# Editing a minibinder against the Rex repressor

The target is the redox-sensing transcriptional repressor Rex, from Bacillota.

Target sequence: MKKYSISKQALQRLPSYLNYLNWAKRENVKNISSPTIASDLKLNEVQVRKDLAAISSTGGKPRLGYNVDTLISDIKVFLGYDETDKAVLIGAGQLGRALLSYNGYEDYGLEIVAAFDVDNAVVGKKFKGKPIYHIDMLDRVCKKNNIHIGIITVSAENAQEACDKLVECGILAIWNFAPCHLVVPDNILVQHENTAASLAFLSMHLREKMKNEK

Starting binder: GIYLEGLTEEEENAIAKAAIDGYLYADALLQAGIITREEHDEMIREVAELNDALEAHLERKAQ

Structure prediction before any mutation:
Amino acid sequence: MKKYSISKQALQRLPSYLNYLNWAKRENVKNISSPTIASDLKLNEVQVRKDLAAISSTGGKPRLGYNVDTLISDIKVFLGYDETDKAVLIGAGQLGRALLSYNGYEDYGLEIVAAFDVDNAVVGKKFKGKPIYHIDMLDRVCKKNNIHIGIITVSAENAQEACDKLVECGILAIWNFAPCHLVVPDNILVQHENTAASLAFLSMHLREKMKNEK
Amino acid sequence: GIYLEGLTEEEENAIAKAAIDGYLYADALLQAGIITREEHDEMIREVAELNDALEAHLERKAQ
Repeated sequence: MKKYSISKQALQRLPSYLNYLNWAKRENVKNISSPTIASDLKLNEVQVRKDLAAISSTGGKPRLGYNVDTLISDIKVFLGYDETDKAVLIGAGQLGRALLSYNGYEDYGLEIVAAFDVDNAVVGKKFKGKPIYHIDMLDRVCKKNNIHIGIITVSAENAQEACDKLVECGILAIWNFAPCHLVVPDNILVQHENTAASLAFLSMHLREKMKNEK
Repeated sequence: GIYLEGLTEEEENAIAKAAIDGYLYADALLQAGIITREEHDEMIREVAELNDALEAHLERKAQ
């Protein structure tokens, strides 16, 4: 990681800049000024100019501003996101294939490179250019490609077994979509997907409220 | 069913995200006891129909 001296507060703003610039890129914006960024993010213009000057490899151009693609790359290098982390997916059912179809996580440095399943009906197929291997290939694929991130989309009943296989294969970080807790060694990072639980809690309160009004 | 054509990459991603969210939402409602297993299965079938249509679109595009 190469970086210049920048404050802790400036460092905390960089992810917000990156998210904004990825949006601008999707809108086909080629160049953007620090005043525009500051206005759209409701930040102090002098502060934004200082932040961008500290991280930009090329510097802003008078009246033209910064090239969006270059600035995205510069921020990623500064944050240590200059390489995409590779992940494997356990389970090639409906949820797994929906995750294979979605590439929005690449904006956050995550690429799913292969899926794994035991069902011979799906093994050997490719989905959006990504192979589906039999689970027996997991260790070889993970080690050959130096993969340390695993995603679990199997049922709750099978999730702990999938987790154990991932750990045995050198996986250090697990993103769990199964509705269960996982038991892991102390050195393994687990992130449970909680967004749906929050929405379900809201729906439960609404349903209770509607019953009482009858 | 659903037939998808003429999608941009952004639209493809939005549909994929909607399918992911739909599956997670149905599972969360069932886990919270808000819906029955039968209601959950119906929701899953509806999300699967959308996801299958996206898969077919992506396969046609890849040829």

Every verdict on binding here comes from a predicted interface, so structures and outcomes alike are computed rather than measured.

## Step 1: Asn13→Met + Ala19→Leu + Tyr23→Lys + Ala32→Tyr

Q: In the binder's first helix, Asn13 touches target Tyr102 and hydrogen-bonds to Asn103, while Tyr23 lies against target Gln94 and Leu95, hydrogen-bonding to the former. Ala19 grazes target Ala98, and Ala32 has no lasting contact. What happens when all four change?

A: The variant comes out behind in the prediction and cannot be placed reliably on Rex. Lost hydrogen bonds may contribute, but no single edit can be blamed. The starting design remains the baseline.

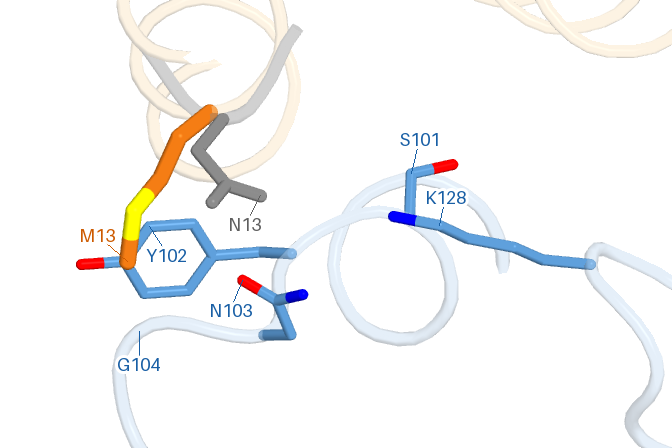
Asn13→Met overlaid on the baseline pose near target Tyr102 and Asn103, with the old side chain gray, the new one orange and target residues blue. In every panel, a dashed line is a polar contact in that particular model; the text goes by what most predictions agree on, which may be fewer bonds.

## Step 2: Asn51→Gln

Q: Asn51, in the binder's second helix, touches target Ala98 and hydrogen-bonds to both the backbone and side chain of Gln94. What does one more methylene do?

A: Computed binding goes up sharply, and Gln51 joins the baseline. It keeps the backbone bond and rests against target Gln94. Binder Tyr23 and Asp52 lose their hydrogen bonds to Gln94, while binder Ala28 gains contact with target Leu199. The longer amide may let the helices settle more favorably, even at the cost of hydrogen bonds.

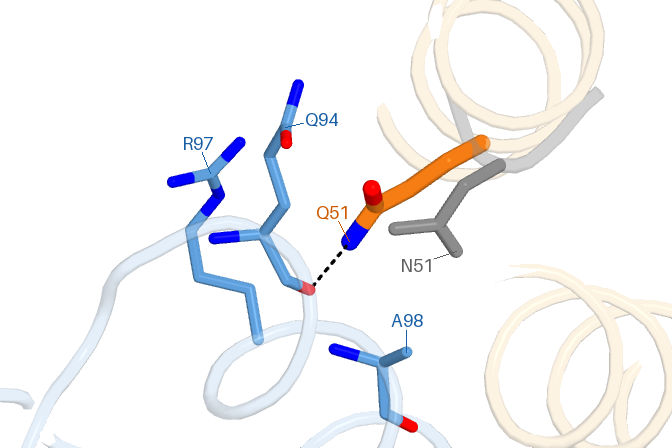
Asn51→Gln beside target Gln94, Arg97 and Ala98.

## Step 3: Asn13→Lys

Q: Binder Asn13 now hydrogen-bonds to target Lys128 as well as Asn103, and still touches Tyr102. How does lysine fare here?

A: It is predicted to bind far more weakly, and no dependable binding arrangement emerges. A long, positive side chain probably disrupts those bonds and repels target Lys128.

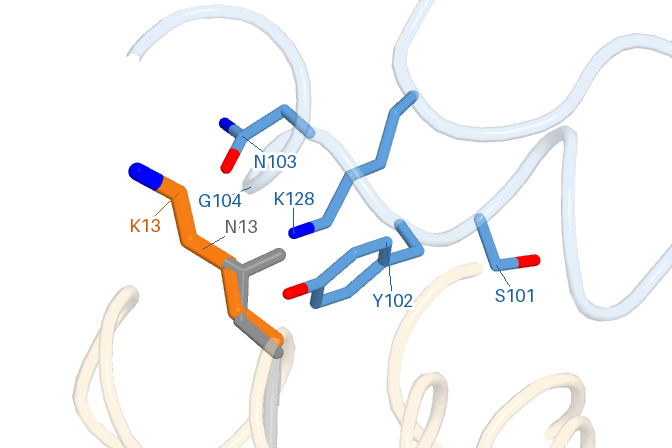
Asn13→Lys overlaid on the baseline pose near target Asn103 and Lys128.

## Step 4: Asn13→Asp

Q: What if the same binder asparagine, beside target Asn103 and Lys128, becomes an acid of similar size?

A: Computed binding is essentially unchanged, so the baseline keeps Asn13. Aspartate touches target Tyr102 and Asn103, retains the bond to the Asn103 backbone and forms a salt bridge with Lys128. Binder Glu9 loses its hydrogen bond to Asn103, so gains and losses may cancel.

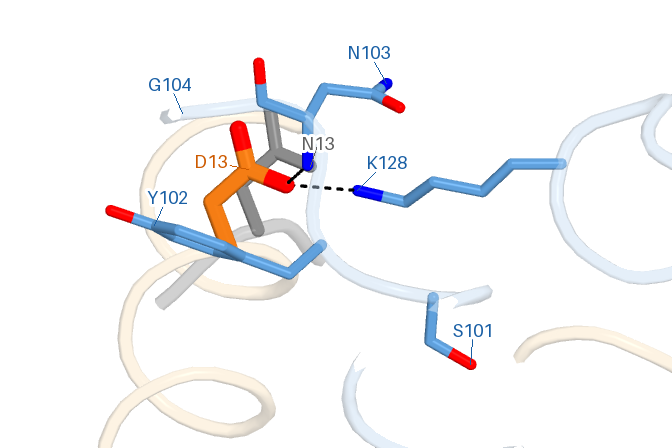
Asn13→Asp with target Tyr102, Asn103 and Lys128.

## Step 5: Glu55→Lys

Q: Glu55, in the binder's second helix, lies against target Phe127 and forms a salt bridge with Arg97. What follows from reversing its charge?

A: The edit is predicted to impair binding severely, leaving the binder's position uncertain. The likely cause is that attraction to target Arg97 becomes repulsion.

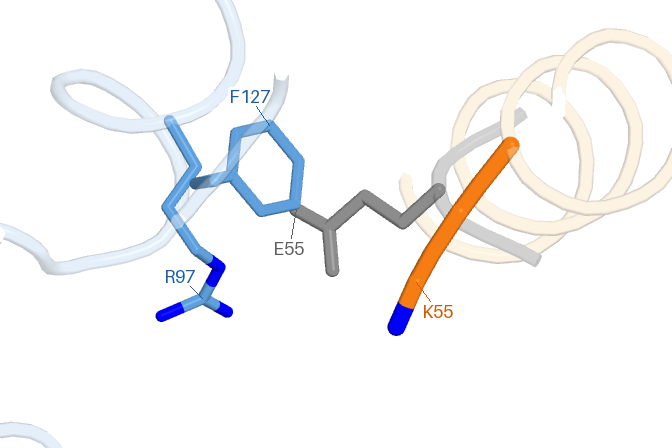
Glu55→Lys with target Arg97 and Phe127.

## Step 6: Gly6→Asp + Lys17→Met + Ala28→Ser + Leu30→Phe

Q: On the binder's first helix, Lys17 touches target Tyr102, and Ala28 sits against target Thr195, Ala196 and Leu199. Binder Leu30 and the loop residue Gly6 make no consistent contact. How does this combination compare?

A: It comes out far behind in the prediction. The binder shifts, with Met17 still on Tyr102 but Ser28 only brushing Thr195. Binder Glu12 loses its salt bridge to target Lys128, and Asn13 its hydrogen bond there. These losses plausibly matter, though the edits' effects cannot be separated.

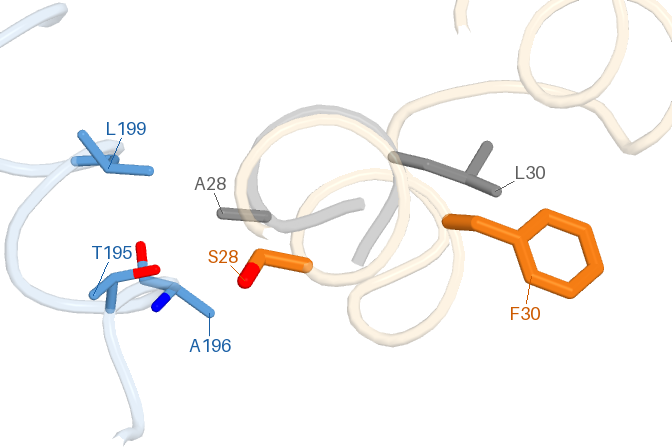
Ala28→Ser + Leu30→Phe with target Thr195, Ala196 and Leu199.

## Step 7: Tyr23→Arg

Q: Binder Tyr23 rests on target Gln94 and Leu95. What does arginine do in its place?

A: The variant is expected to be a much weaker binder, and the model finds no convincing placement for it. A flexible, charged chain is probably a poor substitute for a ring beside nonpolar Leu95.

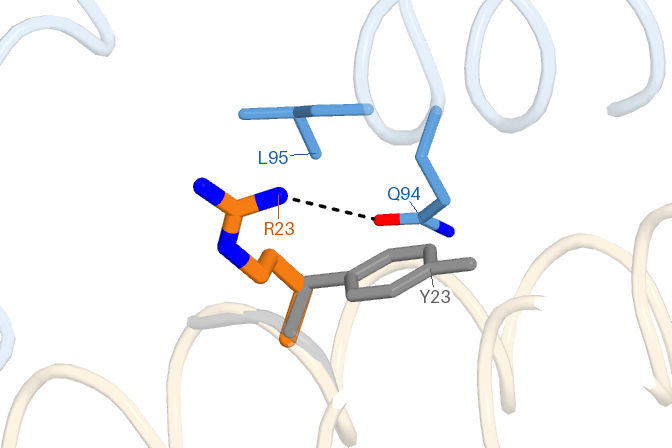
Tyr23→Arg beside target Gln94 and Leu95.

## Step 8: Lys17→Met + Ala28→Ser + Ile34→Lys + Ala48→Gln

Q: Binder Lys17 and Ala28, which meet target Tyr102 and the Thr195 patch respectively, change again. So do the loop's Ile34, grazing target Ser203, and the second helix's Ala48, grazing target Gln94. What is the result?

A: Computed binding goes down steeply. The binder moves: Gln48 meets Gln94, Lys34 has no stable partner, and Ser28 just reaches target Asn194. New contacts form at target Phe177 and Pro179, but binder Glu12 and Asn13 again let go of Lys128. The edits shared with step 6 are suspects, though neither is tested alone.

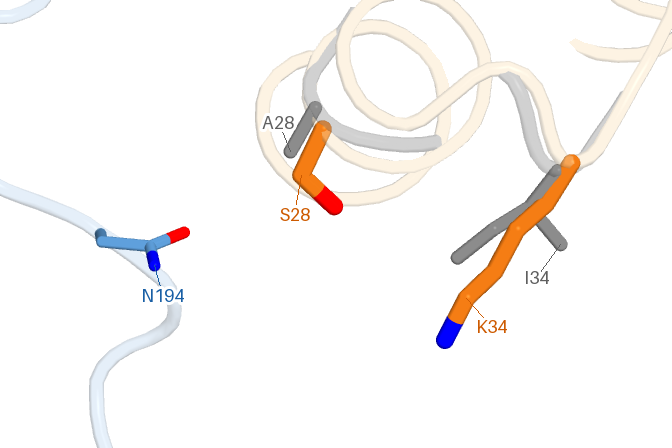
Ala28→Ser + Ile34→Lys with target Asn194, the old binder overlaid on the new pose.

## Step 9: Tyr23→Ser

Q: What if binder Tyr23, lying over target Gln94 and Leu95, gives way to a small hydroxyl side chain?

A: The serine version is predicted to bind much more weakly. It scarcely reaches either residue, and binder Glu12 and Ala28 lose contact with target Lys128 and Thr195, respectively. Together with step 7, this suggests that the ring's broad surface is what counts.

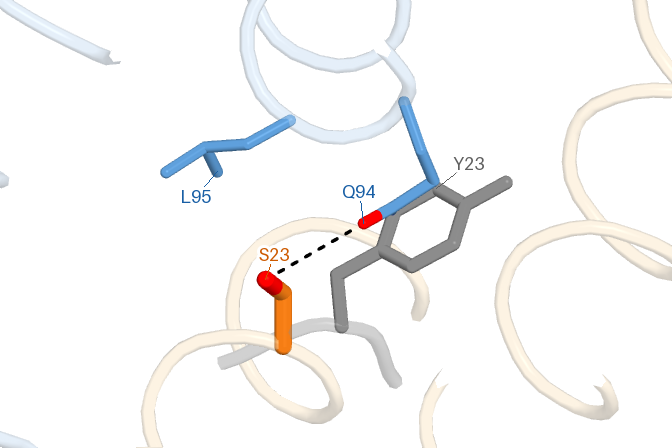
Tyr23→Ser beside target Gln94 and Leu95.

## Step 10: Asn13→Glu

Q: Binder Asn13 hydrogen-bonds to target Asn103 and Lys128. How does an acid longer than aspartate compare?

A: Glutamate comes out far behind the baseline in the prediction. Yet it forms a salt bridge with target Lys128 and bonds to the backbones of Asn103 and Gly104. Binder Ile20 loses contact with target Leu95, and Glu9 its bond to Asn103, so the extra length may nudge the helix out of place.

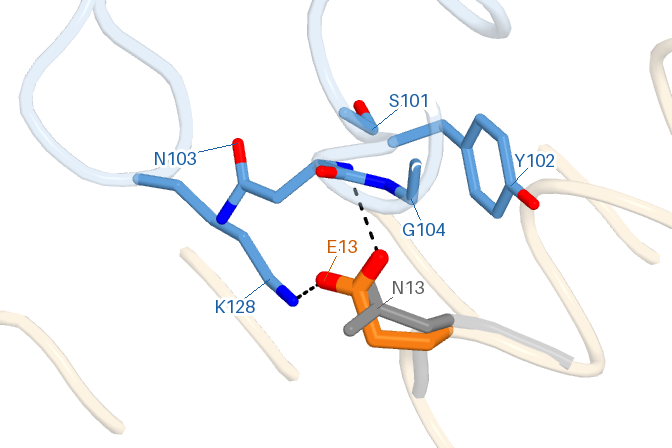
Asn13→Glu with target Asn103, Gly104 and Lys128.

## Step 11: Ile20→Lys

Q: Ile20, on the binder's first helix, sits among target Leu95, Ala98, Leu99 and Tyr102. What happens with lysine there?

A: Computed binding drops a long way, with no trustworthy pose. Burying a charge in this hydrophobic patch is probably too costly.

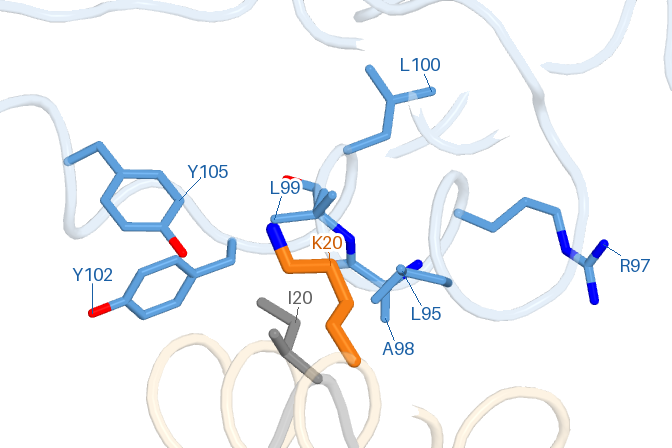
Ile20→Lys overlaid on the baseline pose among target Leu95, Ala98, Leu99 and Tyr102.

## Step 12: Gln31→Ser

Q: Gln31, late in the binder's first helix, touches target Ala196. Does shortening it matter?

A: The two designs come out about level in the prediction, and Gln31 stays. Serine only skims Ala196, suggesting that this contact contributes little.

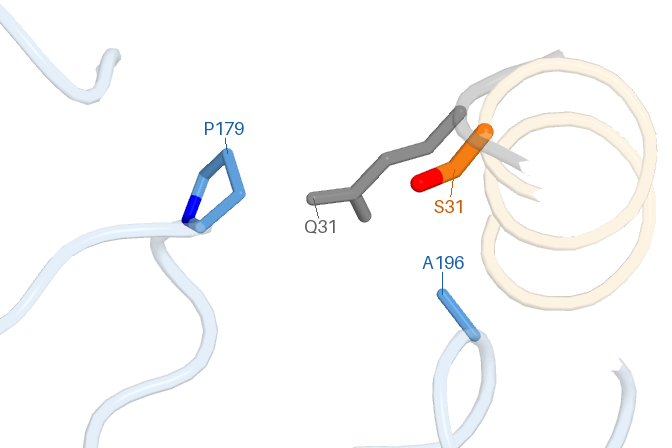
Gln31→Ser near target Pro179 and Ala196.

## Step 13: Lys17→Leu

Q: Binder Lys17 leans on target Tyr102. How does a nonpolar replacement do?

A: Leucine is predicted to impair binding greatly. It still touches Tyr102, but binder Glu12 and Asn13 lose their links to target Lys128, as in both Met17 variants. Lys17 may support that network indirectly, though the contacts do not show how.

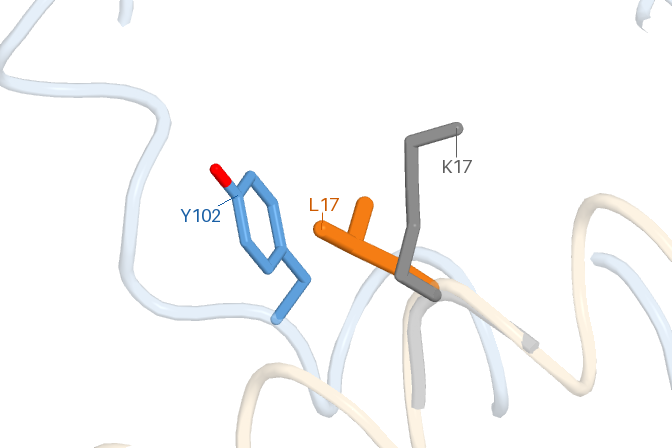
Lys17→Leu beside target Tyr102, the old binder overlaid on the new pose.

## Step 14: Asn13→Arg + Lys17→Tyr + Glu55→Met + Leu58→Thr

Q: Binder Asn13 and Lys17 both touch target Tyr102. On the second helix, Glu55 pairs with target Arg97 and Leu58 touches target Lys128. What comes of editing both helices?

A: The expected result is a far weaker binder whose placement is unresolved. Removing the acid near Arg97 and adding positive charge near Lys128 could both contribute.

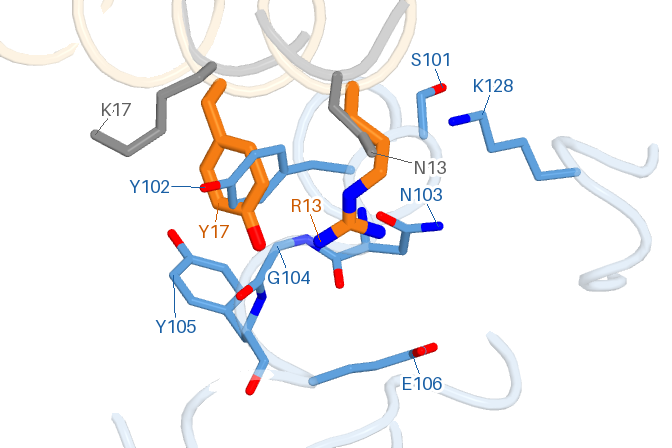
Asn13→Arg + Lys17→Tyr overlaid on the baseline pose near target Tyr102, Asn103 and Lys128.

## Step 15: Asn13→Val + Ile20→Arg + Ala32→Val + Glu55→Arg

Q: Binder Asn13 bonds to target Asn103, Ile20 covers the target's Leu95 patch, Ala32 grazes target Ala200, and Glu55 pairs with target Arg97. Where does this set land?

A: It lands far behind in the prediction, without a reliable model of the complex. The arginines echo the positive charges of steps 5 and 11 and may cause similar problems, although neither is isolated here.

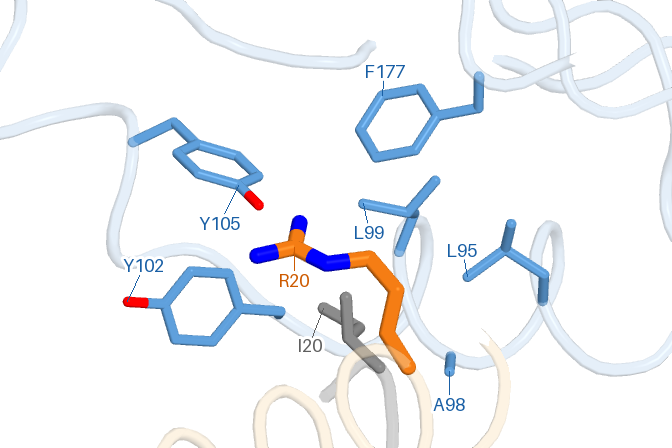
Ile20→Arg overlaid on the baseline pose near target Leu95, Leu99 and Tyr102.

## Step 16: Glu10→Asp + Asn13→Asp + Ile34→Lys + Leu54→Phe

Q: Binder Asn13 bonds to target Asn103 and Lys128. Binder Glu10 (first helix), Ile34 (loop) and Leu54 (second helix) lightly brush target Arg26, Ser203 and Ser101, respectively. What do these edits do together?

A: The variant is predicted to bind more tightly and becomes the baseline. Phe54 rests against Ser101, and Asp13 forms a salt bridge with Lys128, while binder Glu9 loses its bond to Asn103. Asp10 still hardly reaches Arg26, and Lys34 has no regular partner. Since Asp13 alone was neutral, the fuller packing of Phe54 is a plausible contributor, but no step isolates it.

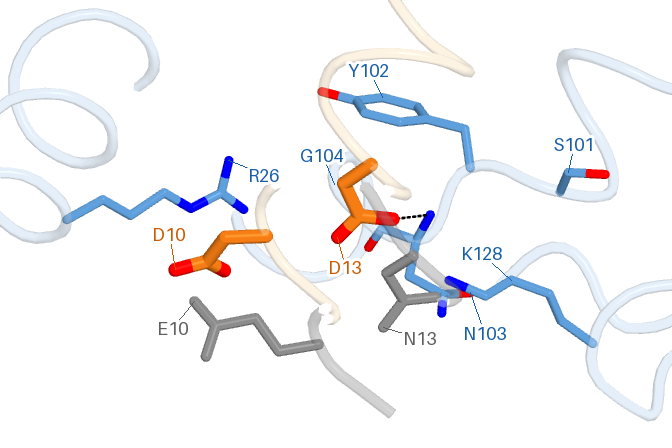
Asn13→Asp + Glu10→Asp with target Arg26, Asn103 and Lys128.

## What Rex wants from a binder

The best design carries Asn51→Gln and the four edits of step 16, and is predicted to bind far more tightly than the start.

Final binder: GIYLEGLTEDEEDAIAKAAIDGYLYADALLQAGKITREEHDEMIREVAELQDAFEAHLERKAQ

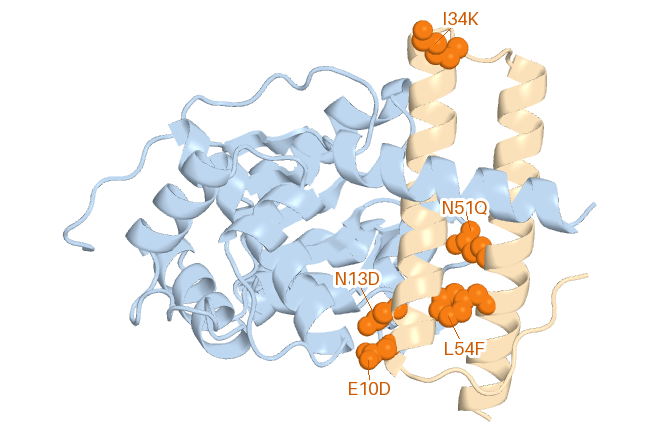
The final complex, with the target pale blue, the binder pale orange and side chains that differ from the start as orange spheres.

On the binder's first helix, the predictions favor a hydrophobic center: Ile20 among target Leu95, Ala98, Leu99 and Tyr102, and aromatic Tyr23 over target Gln94 and Leu95. Binder Ala16, Leu24 and Tyr25 extend this surface but are untested. Toward target Asn103 and Lys128, they favor a short Asn or Asp at binder position 13, with binder Glu12 and Lys17 retained.

On the second helix, they favor Gln51 bonding to the backbone of target Gln94 and acidic Glu55 opposite target Arg97. Phe54 against target Ser101 may also help.

The predictions argue against positive charge at binder positions 13, 20 and 55, the longer glutamate at 13, arginine or serine at 23, and leucine at 17. Serine at 28 is suspect too, though it appears only in combinations.